# A nanobody against a rosid branched-chain-amino-acid aminotransferase

A lysine stands out at this site on the target, a branched-chain-amino-acid aminotransferase from rosids. It projects from a strand and meets the starting nanobody's CDR3 through both packing and charge. All structures and outcomes here come from computer prediction, and real binding may differ.

Target: MVPTVHPSSSSCLTSEADEKYANVNWEELGFTLIPTDYMYVAKCKQGESFSEGKIVPYGDISISPSAGILNYGQGLFEGLKAYRTQVGRITLFRPEQNALRMQMGADRLCMTPPSVDQFVEAVKQTVIANKKWVPPPGKGTLYIRPLLIGSGAVLGIASAPEYMFVVNEIRIYSYS

Starting nanobody: EVQLVESGGGLVQAGGSLRLSCVASGIDVSKHILAWYRQPPGNERDWVATILEEEIIYADSVKGRFTVSRDNAKNTLYLQMNSLEPEDTATYYCWDQNDDIWGQGTLVTVSS

Predicted complex (target, then binder):
């Protein structure tokens, strides 16, 4: 017996099928922004690494009117998807690549990014916290939005004193 | 007052096993988001695993070797560590995310 070997480009988050779904009509969702239940938030002060992130209820974030994101467009985002395989396992496709891309963008904008490990940690935790919003096999994907912003107040002549890394999820029904 | 107390650390040879305990007081472990982190000597804390309701999420570096479990009657979180490697040497902490409270840590040393 010779096992079939496929290129491993996906990261399974569950070891077995997961069938806990939100109570929605998956056939009628369309392309609509619908907030999920949780988001991941971590903060970084000037000259330091990001702190440990927290899973918190989805909601508004508070930032200073003087924040770099609002005044200088100091922000980056990434996009990736979580989906259920035919056997119902929740899976991500190569989240390390999105992490590396955010790091490249942060370098060009002189921002402090999360590490690759923290980026992947945040995505995994957020997807599992919101697992009921990952569509059934063949009905679509859960869109994940990692966001890095200059969030601390800046007096115009200094680099951002604080950054936020936020991972939230936007449901997107993909037509097949 | 919320307190977390880790125990069970020690010296072990590579390939060995240890079980760490995190005894909580002032909270109900079944209702909080709890995590294991570790801090290798001279390095920053690394995420090990998070328990959220009935789900447990592991860092890739420990998946398949470490197992988190919870004993609600003893208000205790466990970390079973198998197939230990020298790279697992660290002080291990439990974290109550809801209250932002850390334990004082327990040292695990894995010798080659």
């Amino acid at each position: 017996m010779v096992p079939t070997v496929h290129p491993s480009s996906s990261s399974c988050l569950t070891s077995e099928a997961d069938e806990k779904y939100a109570n929605v009509n998956w056939e009628e969702l369309g392309f609509t922004l619908i907030p999920t239940d949780y988001m991941y938030v971590a903060k970084c002060k000037q000259g330091e690494s990001f702190s440990e992130g927290k899973i918190v209820p989805y909601g508004d974030i508070s930032i200073s009117p003087s924040a770099g994101i609002l005044n200088y467009g100091q922000g980056l985002f990434e996009g990736l998807k979580a989906y259920r395989t035919q056997v119902g396992r929740i899976t991500l496709f190569r989240p390390e690549q999105n992490a590396l891309r955010m790091q490249m963008g942060a370098d060009r904008l002189c921002m402090t990014p999360p590490s690759v490990d923290q980026f992947v940690e945040a995505v995994k935790q957020t997807v599992i916290a919101n697992k009921k919003w990952v569509p059934p096999p063949g009905k679509g994907t859960l869109y994940i939005r990692p966001l890095l912003i200059g969030s601390g107040a800046v007096l115009g002549i200094a680099s951002a004193p604080e950054y936020m890394f936020v991972v939230n999820e936007i449901r997107i029904y993909s037509y097949s | 007052e919320v307190q977390l107390v880790e125990s069970g650390g020690g010296l072990v040879q590579a390939g060995g096993s240890l079980r760490l305990s995190c005894v909580a007081s002032g909270i109900d472990v079944s209702k909080h988001i709890l995590a294991w982190y570790r801090q290798p000597p001279g390095n920053e804390r690394d995420w090990v695993a998070t328990i959220l309701e009935e789900e447990i999420i592991y860092a890739d570096s420990v998946k398949g070797r470490f197992t988190v479990s919870r004993d609600n009657a003893k208000n205790t979180l466990y970390l079973q560590m198998n197939s230990l490697e020298p790279e697992d040497t660290a002080t291990y902490y439990c974290w109550d995310q809801n209250d932002d409270i850390w334990g004082q840590g327990t040292l695990v040393t894995v010798s080659s």

Numbering runs sequentially along each chain, without an antibody scheme. The lysine is target Lys54. Beside it lies the hydrophobic target Ile55, while target Gln125, Ile128 and Lys131 form a helical surface facing CDR2. Each mutant is compared with the parent, the best design up to that point.

## Trp95Arg + Asp100Ala

Predicted affinity for Trp95Arg + Asp100Ala is severely compromised. In the parent's CDR3, Trp95 packs against target Glu52 and Lys54, and Asp100 forms a salt bridge with that lysine. The mutant has no reliable pose. Removing an acid while adding a positive charge plausibly makes CDR3 inhospitable to the lysine. The starting design remains the parent.

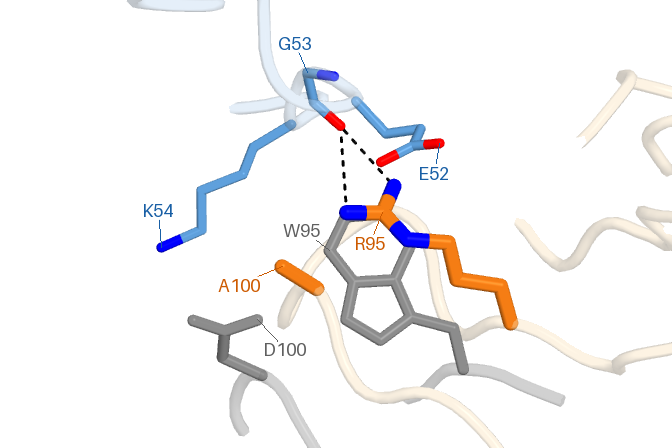
Trp95Arg + Asp100Ala near target Glu52 and Lys54, with old side chains gray, new ones orange and target residues blue. Throughout, dashed lines are the polar contacts of just the one model drawn; some don't hold up in repeat predictions, and the text doesn't count them.

## Glu53Met + Trp95Asp

When Glu53Met + Trp95Asp is introduced, predicted binding weakens. Glu53, in the binder's CDR2, only grazes target Tyr38, so the lost packing of Trp95 is the likelier cause. Aspartate could complement target Lys54, but it is small and would also face target Glu52. The mutant's placement is uncertain, and neither change is kept.

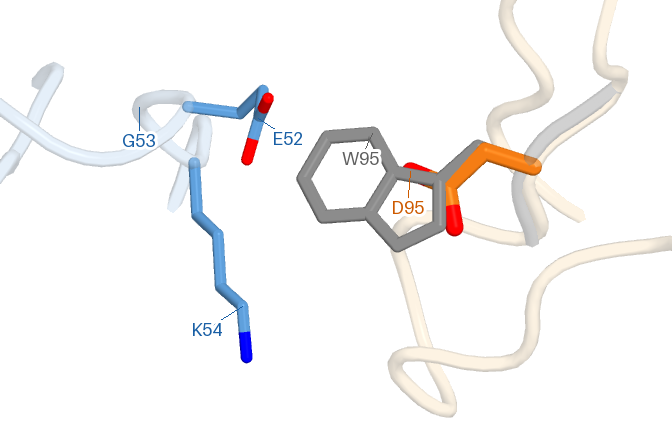
Trp95Asp, laid onto the parent's pose, beside target Glu52 and Lys54.

## Glu54Asn + Glu55Tyr + Ile57Leu

After Glu54Asn + Glu55Tyr + Ile57Leu, the binder is expected to bind far more loosely. The parent's Glu54 and Glu55 pair with target Lys20 and Lys131, respectively, and its Ile57 rests on target Gln125 and Ile128. No dependable pose emerges. Neutralizing both CDR2 acids is a more probable cause than the conservative leucine swap, and the set is dropped.

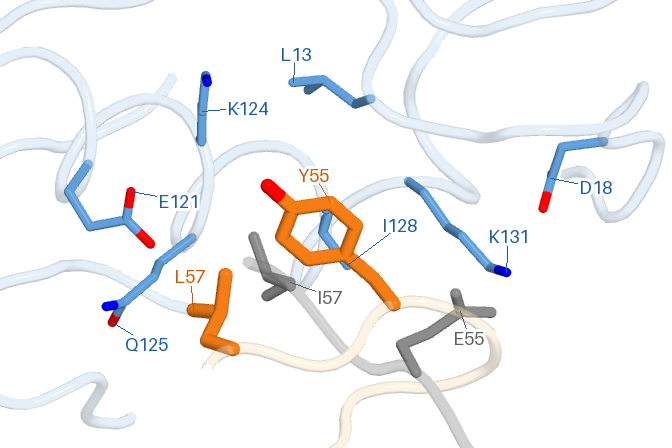
Glu55Tyr and Ile57Leu with target Asp18, Gln125, Ile128 and Lys131.

## Ile33Thr + Leu52Asp

Ile33Thr + Leu52Asp seems, in the prediction, highly unfavorable to binding. Ile33 in CDR1 packs against target Ile55, and Leu52 in CDR2 brushes target Ile55 and Ala129. Both replacements bring polarity to a nonpolar patch, where shedding water would be costly. That may be why the mutant finds no settled pose, and the parent stays.

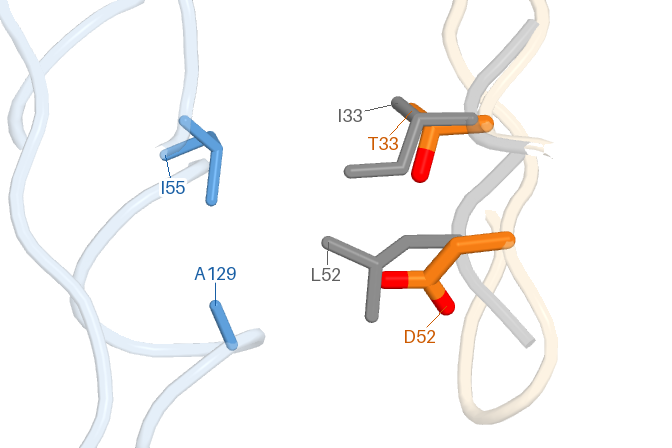
Leu52Asp and Ile33Thr, overlaid on the parent's pose, near target Ile55 and Ala129.

## Gln97Tyr + Asp100Gln

Engineered into the parent, Gln97Tyr + Asp100Gln greatly loosens modelled binding. The binder's Gln97 lies against target Lys54 and Ile55 and hydrogen-bonds to the latter's backbone. A rigid tyrosine is unlikely to reproduce that bond, and glutamine at binder position 100 cannot form a salt bridge. Either loss could account for the unresolved pose, and both mutations are discarded.

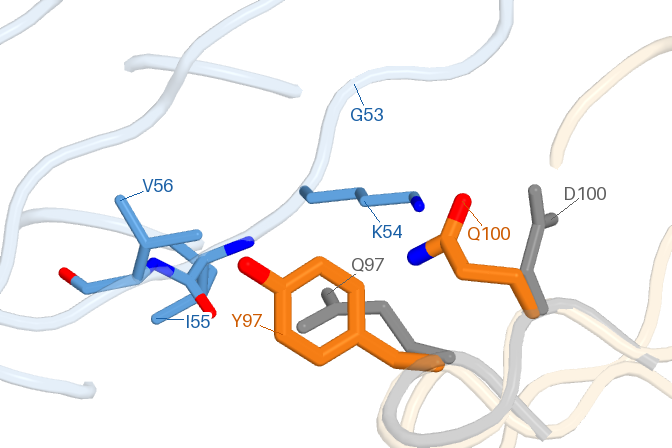
Gln97Tyr + Asp100Gln, placed in the parent's pose, along target Gly53 to Val56.

## Ile33Gly + Asp100Asn

Computed affinity for Ile33Gly + Asp100Asn is reduced. Neither new residue holds a steady contact with the target. Glycine has no side chain to lay on target Ile55, and asparagine keeps aspartate's shape without the charge that attracts target Lys54. The cost cannot be divided between them, and the parent is retained.

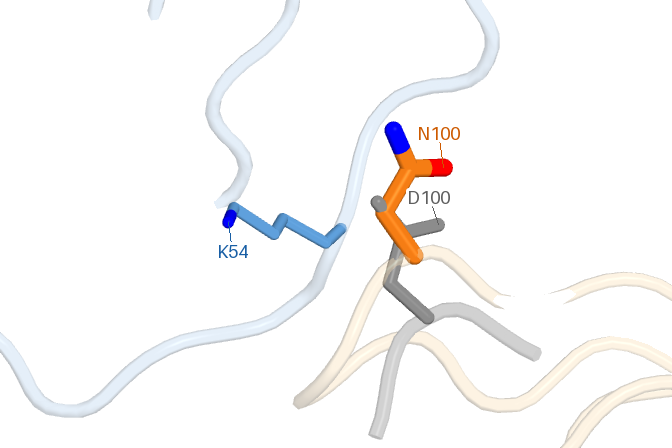
Asp100Asn beside target Lys54.

## Thr50Leu + Glu53Arg

With Thr50Leu + Glu53Arg in the parent, predicted binding is much weaker. The binder's Thr50 hydrogen-bonds to target Gln125, which a leucine side chain cannot do. The arginine reverses a charge at the rim, near target Tyr38. The lost bond is the more direct explanation, but there is no trustworthy pose to confirm it. Neither mutation goes forward.

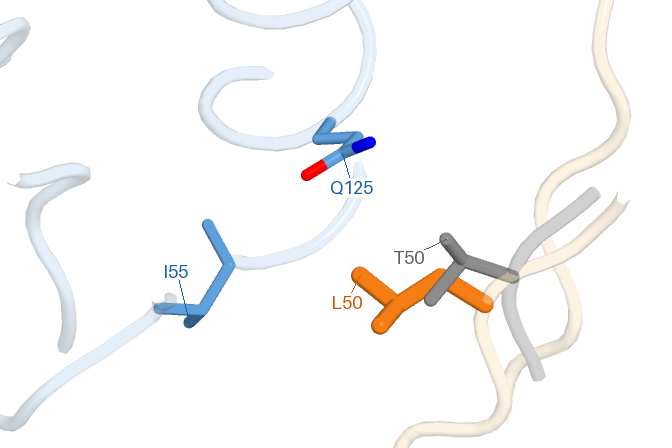
Thr50Leu near target Ile55 and Gln125.

## Thr50Gln + Trp95Arg

After Thr50Gln + Trp95Arg, the binder is expected to hold far less tightly. Glutamine can hydrogen-bond, but may be too long to meet target Gln125 as threonine does. Arginine again replaces the ring beside target Lys54, this time with binder Asp100 intact. The pose is still undefined, so keeping that acid is not enough here. The parent stands.

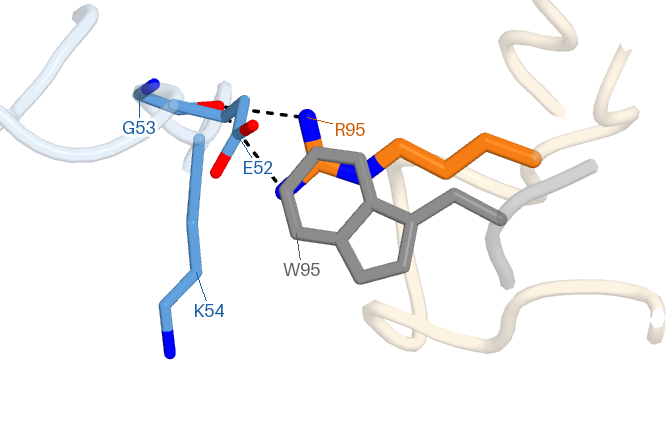
Trp95Arg next to target Glu52, Gly53 and Lys54.

## Leu52Phe + Ile57Leu

Leu52Phe + Ile57Leu appears unfavorable to modelled binding. The new phenylalanine packs on target Tyr38 and Ala129, where leucine made only glancing contact with the target. Binder Leu57 keeps target Gln125 and Ile128 and adds Lys124. However, framework Trp47 loses its contact with target Gln125. The larger ring may displace the binder, though the contacts do not fully explain the decline. The pair is set aside.

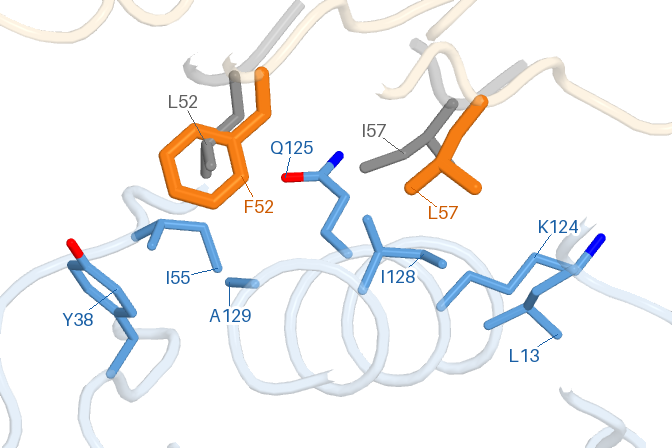
Ile57Leu and Leu52Phe among target Tyr38, Lys124, Gln125, Ile128 and Ala129.

## Ile33Asn + Leu52Gly + Trp95Phe

Built into the parent, Ile33Asn + Leu52Gly + Trp95Phe sharply loosens predicted binding. The first two changes strip hydrophobic surface from around target Ile55, while the third shrinks the ring against target Glu52 and Lys54. With so much packing at stake and no credible pose, phenylalanine cannot be judged separately. None is kept.

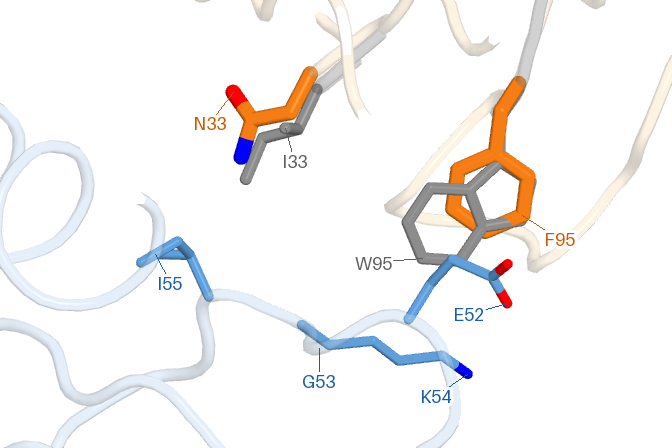
Trp95Phe and Ile33Asn, superposed on the parent's pose, by target Glu52, Lys54 and Ile55.

## Ile57Met + Asp100Phe

Predicted affinity for Ile57Met + Asp100Phe falls steeply. Methionine puts a flexible chain where a branched one packs on target Gln125 and Ile128, and phenylalanine removes the acid paired with target Lys54. The mutant cannot be placed with confidence and is dropped. Every mutant lacking binder Asp100 has fared worse than this parent, though each carries a second change.

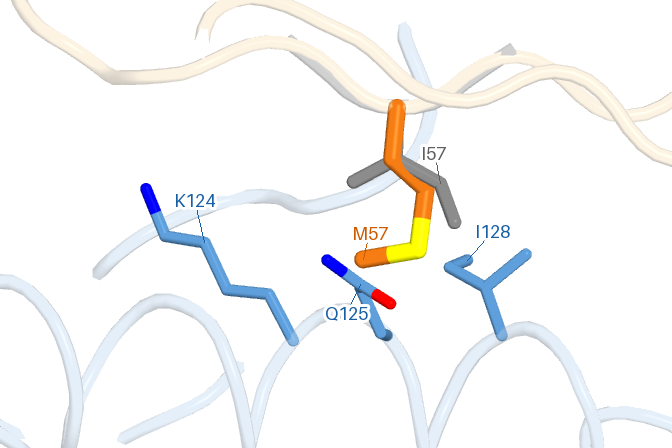
Ile57Met, laid onto the parent's pose, facing target Lys124, Gln125 and Ile128.

## Ile57Leu + Trp95Tyr

When Ile57Leu + Trp95Tyr is introduced, predicted binding improves. Binder Tyr95 hydrogen-bonds to target Lys54 in place of the tryptophan's packing, and binder Leu57 reaches target Ile55 while keeping Gln125 and Ile128.

The pose shifts too. Binder Ile33 now packs on target Pro57, the backbone of binder Glu54 bonds to target Lys20, and binder Glu55 gains target Ala129. The framework gives up contacts: Tyr37 leaves target Glu52, Trp47 leaves target Glu121, and Asp60 loses its salt bridge to target Lys124.

Tyrosine may suit the lysine by combining a ring with a hydroxyl. Ile57Leu also appears in weaker mutants, however, and neither change is tested alone, so the gain belongs to the pair. This mutant becomes the parent.

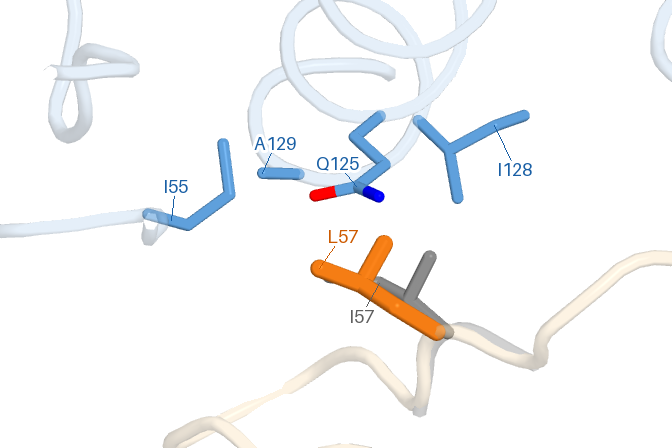
Ile57Leu, with the old binder laid onto the new pose, near target Ile55, Gln125, Ile128 and Ala129.

## Glu53Asp + Leu57Ile + Tyr58Lys

After Glu53Asp + Leu57Ile + Tyr58Lys, the binder is predicted to bind much more loosely. Its Glu53 and Tyr58 only skim target Tyr38 and Glu121, respectively, whereas Leu57 packs across target Ile55, Gln125 and Ile128. Isoleucine branches nearer the backbone and may fit the shifted pose poorly. The mutant has no clear pose to test that idea, and the parent is unchanged.

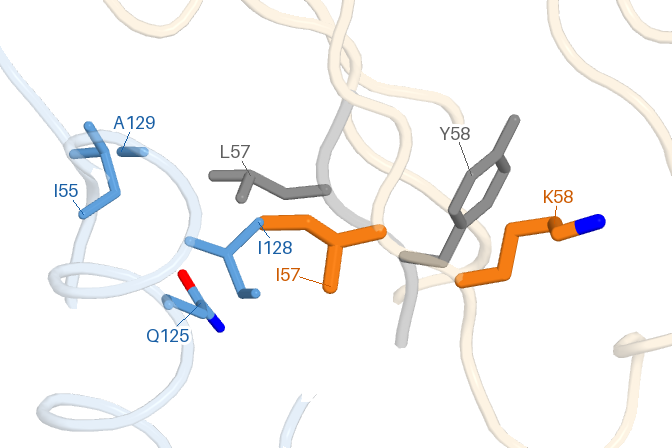
Leu57Ile and Tyr58Lys, with target Ile55, Gln125, Ile128 and Ala129.

## Glu55Asp + Leu57Met

Glu55Asp + Leu57Met looks strongly unfavorable to computed binding. In this parent, Glu55 forms salt bridges with target Lys20 and Lys131 and packs on Ala129. Aspartate keeps the charge but may be too short to span the lysines. Methionine again replaces a branched side chain against the target helix. No firm pose results, and both are dropped.

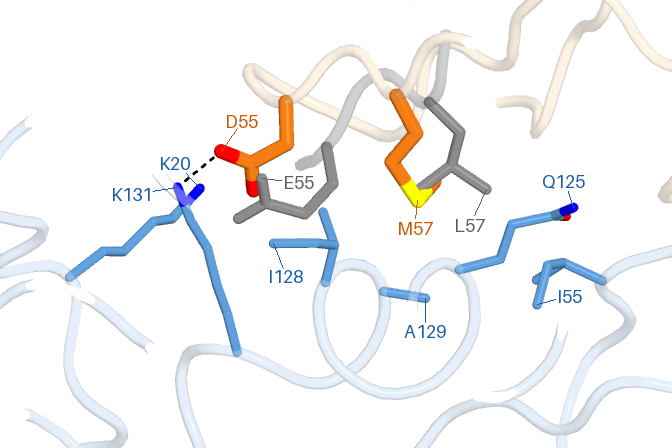
Glu55Asp + Leu57Met near target Lys20, Ile55, Gln125, Ile128 and Lys131.

## Leu52Val + Glu53Asp + Glu55Tyr

Placed in the parent, Leu52Val + Glu53Asp + Glu55Tyr greatly loosens predicted binding. Binder Leu52 now packs on target Tyr38, Ile55 and Ala129, a pocket valine may underfill. Tyrosine removes the charge between target Lys20 and Lys131, while the aspartate shortens a rim residue. The mutant's position is indeterminate, so these readings are tentative. The parent remains.

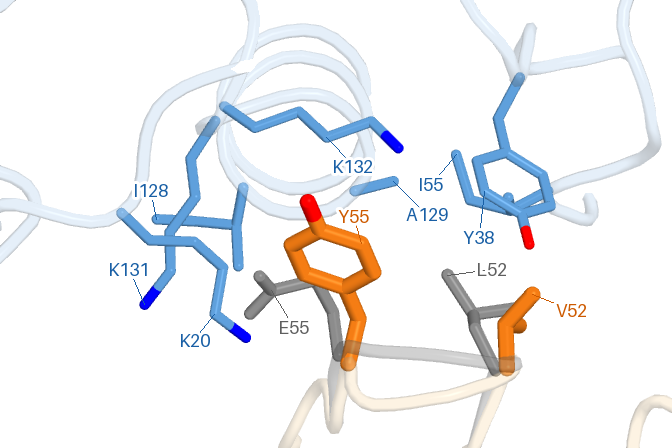
Glu55Tyr and Leu52Val, overlaid on the parent's pose, among target Lys20, Tyr38, Ile55, Ala129 and Lys131.

## Ile33Phe + Leu52Met + Gln97Glu

Modelled affinity for Ile33Phe + Leu52Met + Gln97Glu is heavily compromised. The first two changes stay hydrophobic but reshape the surfaces meeting target Pro57 and the pocket by target Tyr38. Glutamate lacks glutamine's hydrogen-bond donor, which may break the link to the backbone of target Ile55. Without a convincing pose, no single cause can be assigned, and none is retained.

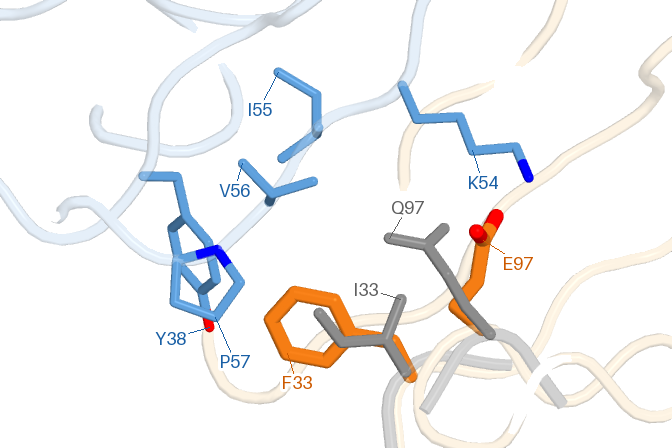
Gln97Glu and Ile33Phe, set in the parent's pose, by target Tyr38, Lys54, Ile55 and Pro57.

## Leu34Met + Glu53Lys + Ile56Ala

When Leu34Met + Glu53Lys + Ile56Ala enters the parent, predicted binding strengthens. Binder Lys53 makes a backbone hydrogen bond with target Tyr38, which the glutamate only grazed. Binder position 34, in CDR1, has no lasting target contact before or after, and position 56 still just brushes target Ile128.

A backbone bond does not require lysine, and arginine here was part of a much weaker mutant, so charge is not an established explanation. The mutations may together adjust how the loops sit. All three are carried forward.

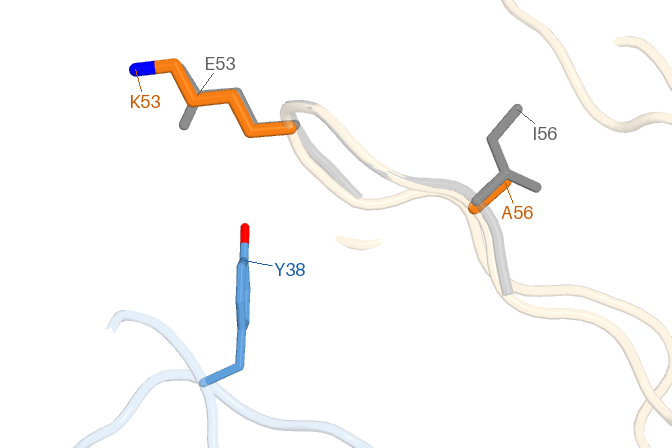
Glu53Lys and Ile56Ala, with target Tyr38.

## The resulting design

The best design carries Leu34Met + Glu53Lys + Ile56Ala + Ile57Leu + Trp95Tyr. It is predicted to bind far better than the starting nanobody, with moderate confidence in the modelled interface.

Final nanobody: EVQLVESGGGLVQAGGSLRLSCVASGIDVSKHIMAWYRQPPGNERDWVATILKEEALYADSVKGRFTVSRDNAKNTLYLQMNSLEPEDTATYYCYDQNDDIWGQGTLVTVSS

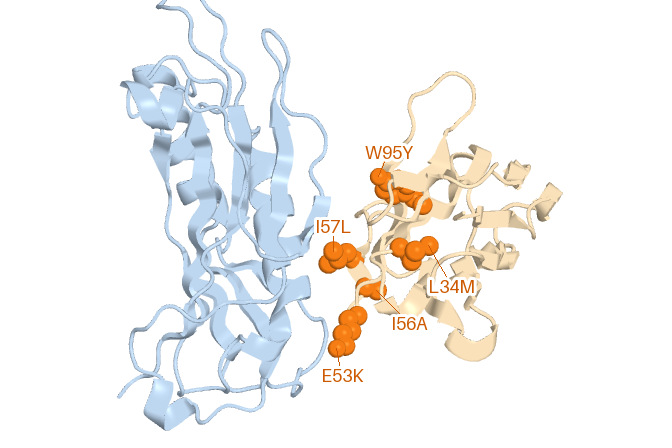
The whole final complex, with the target pale blue, the binder pale orange and side chains that differ from the start as orange spheres.

## What this target wants

The predictions favor a hydrophobic center flanked by polar partners for the target's lysines. Because every mutant combines changes, preferences at single positions are inferences.

At the center, the favored binder has Leu52 against target Tyr38, Ile55 and Ala129, and Leu57 across target Ile55, Gln125 and Ile128. Its Ile33 covers target Pro57, and its Trp47 packs on target Glu52 and Gln125. On one flank, binder Glu54 pairs with target Lys20 and Lys132, and binder Glu55 with target Lys20 and Lys131, which suggests keeping long acidic side chains at both. On the other, binder Tyr95 hydrogen-bonds to target Lys54, and binder Gln97 to the backbone of target Ile55.

Binder positions 34, 53 and 56 can accept some change. Binder Thr50 and Asp100 are not prominent in the final interface, but no mutant replacing either improves, so both are worth keeping. The predictions argue against charged residues at binder position 95, polar or resized ones at 33 and 52, methionine at 57, loss of the amide at 97, and neutralizing or shortening the CDR2 glutamates that face the target's lysines.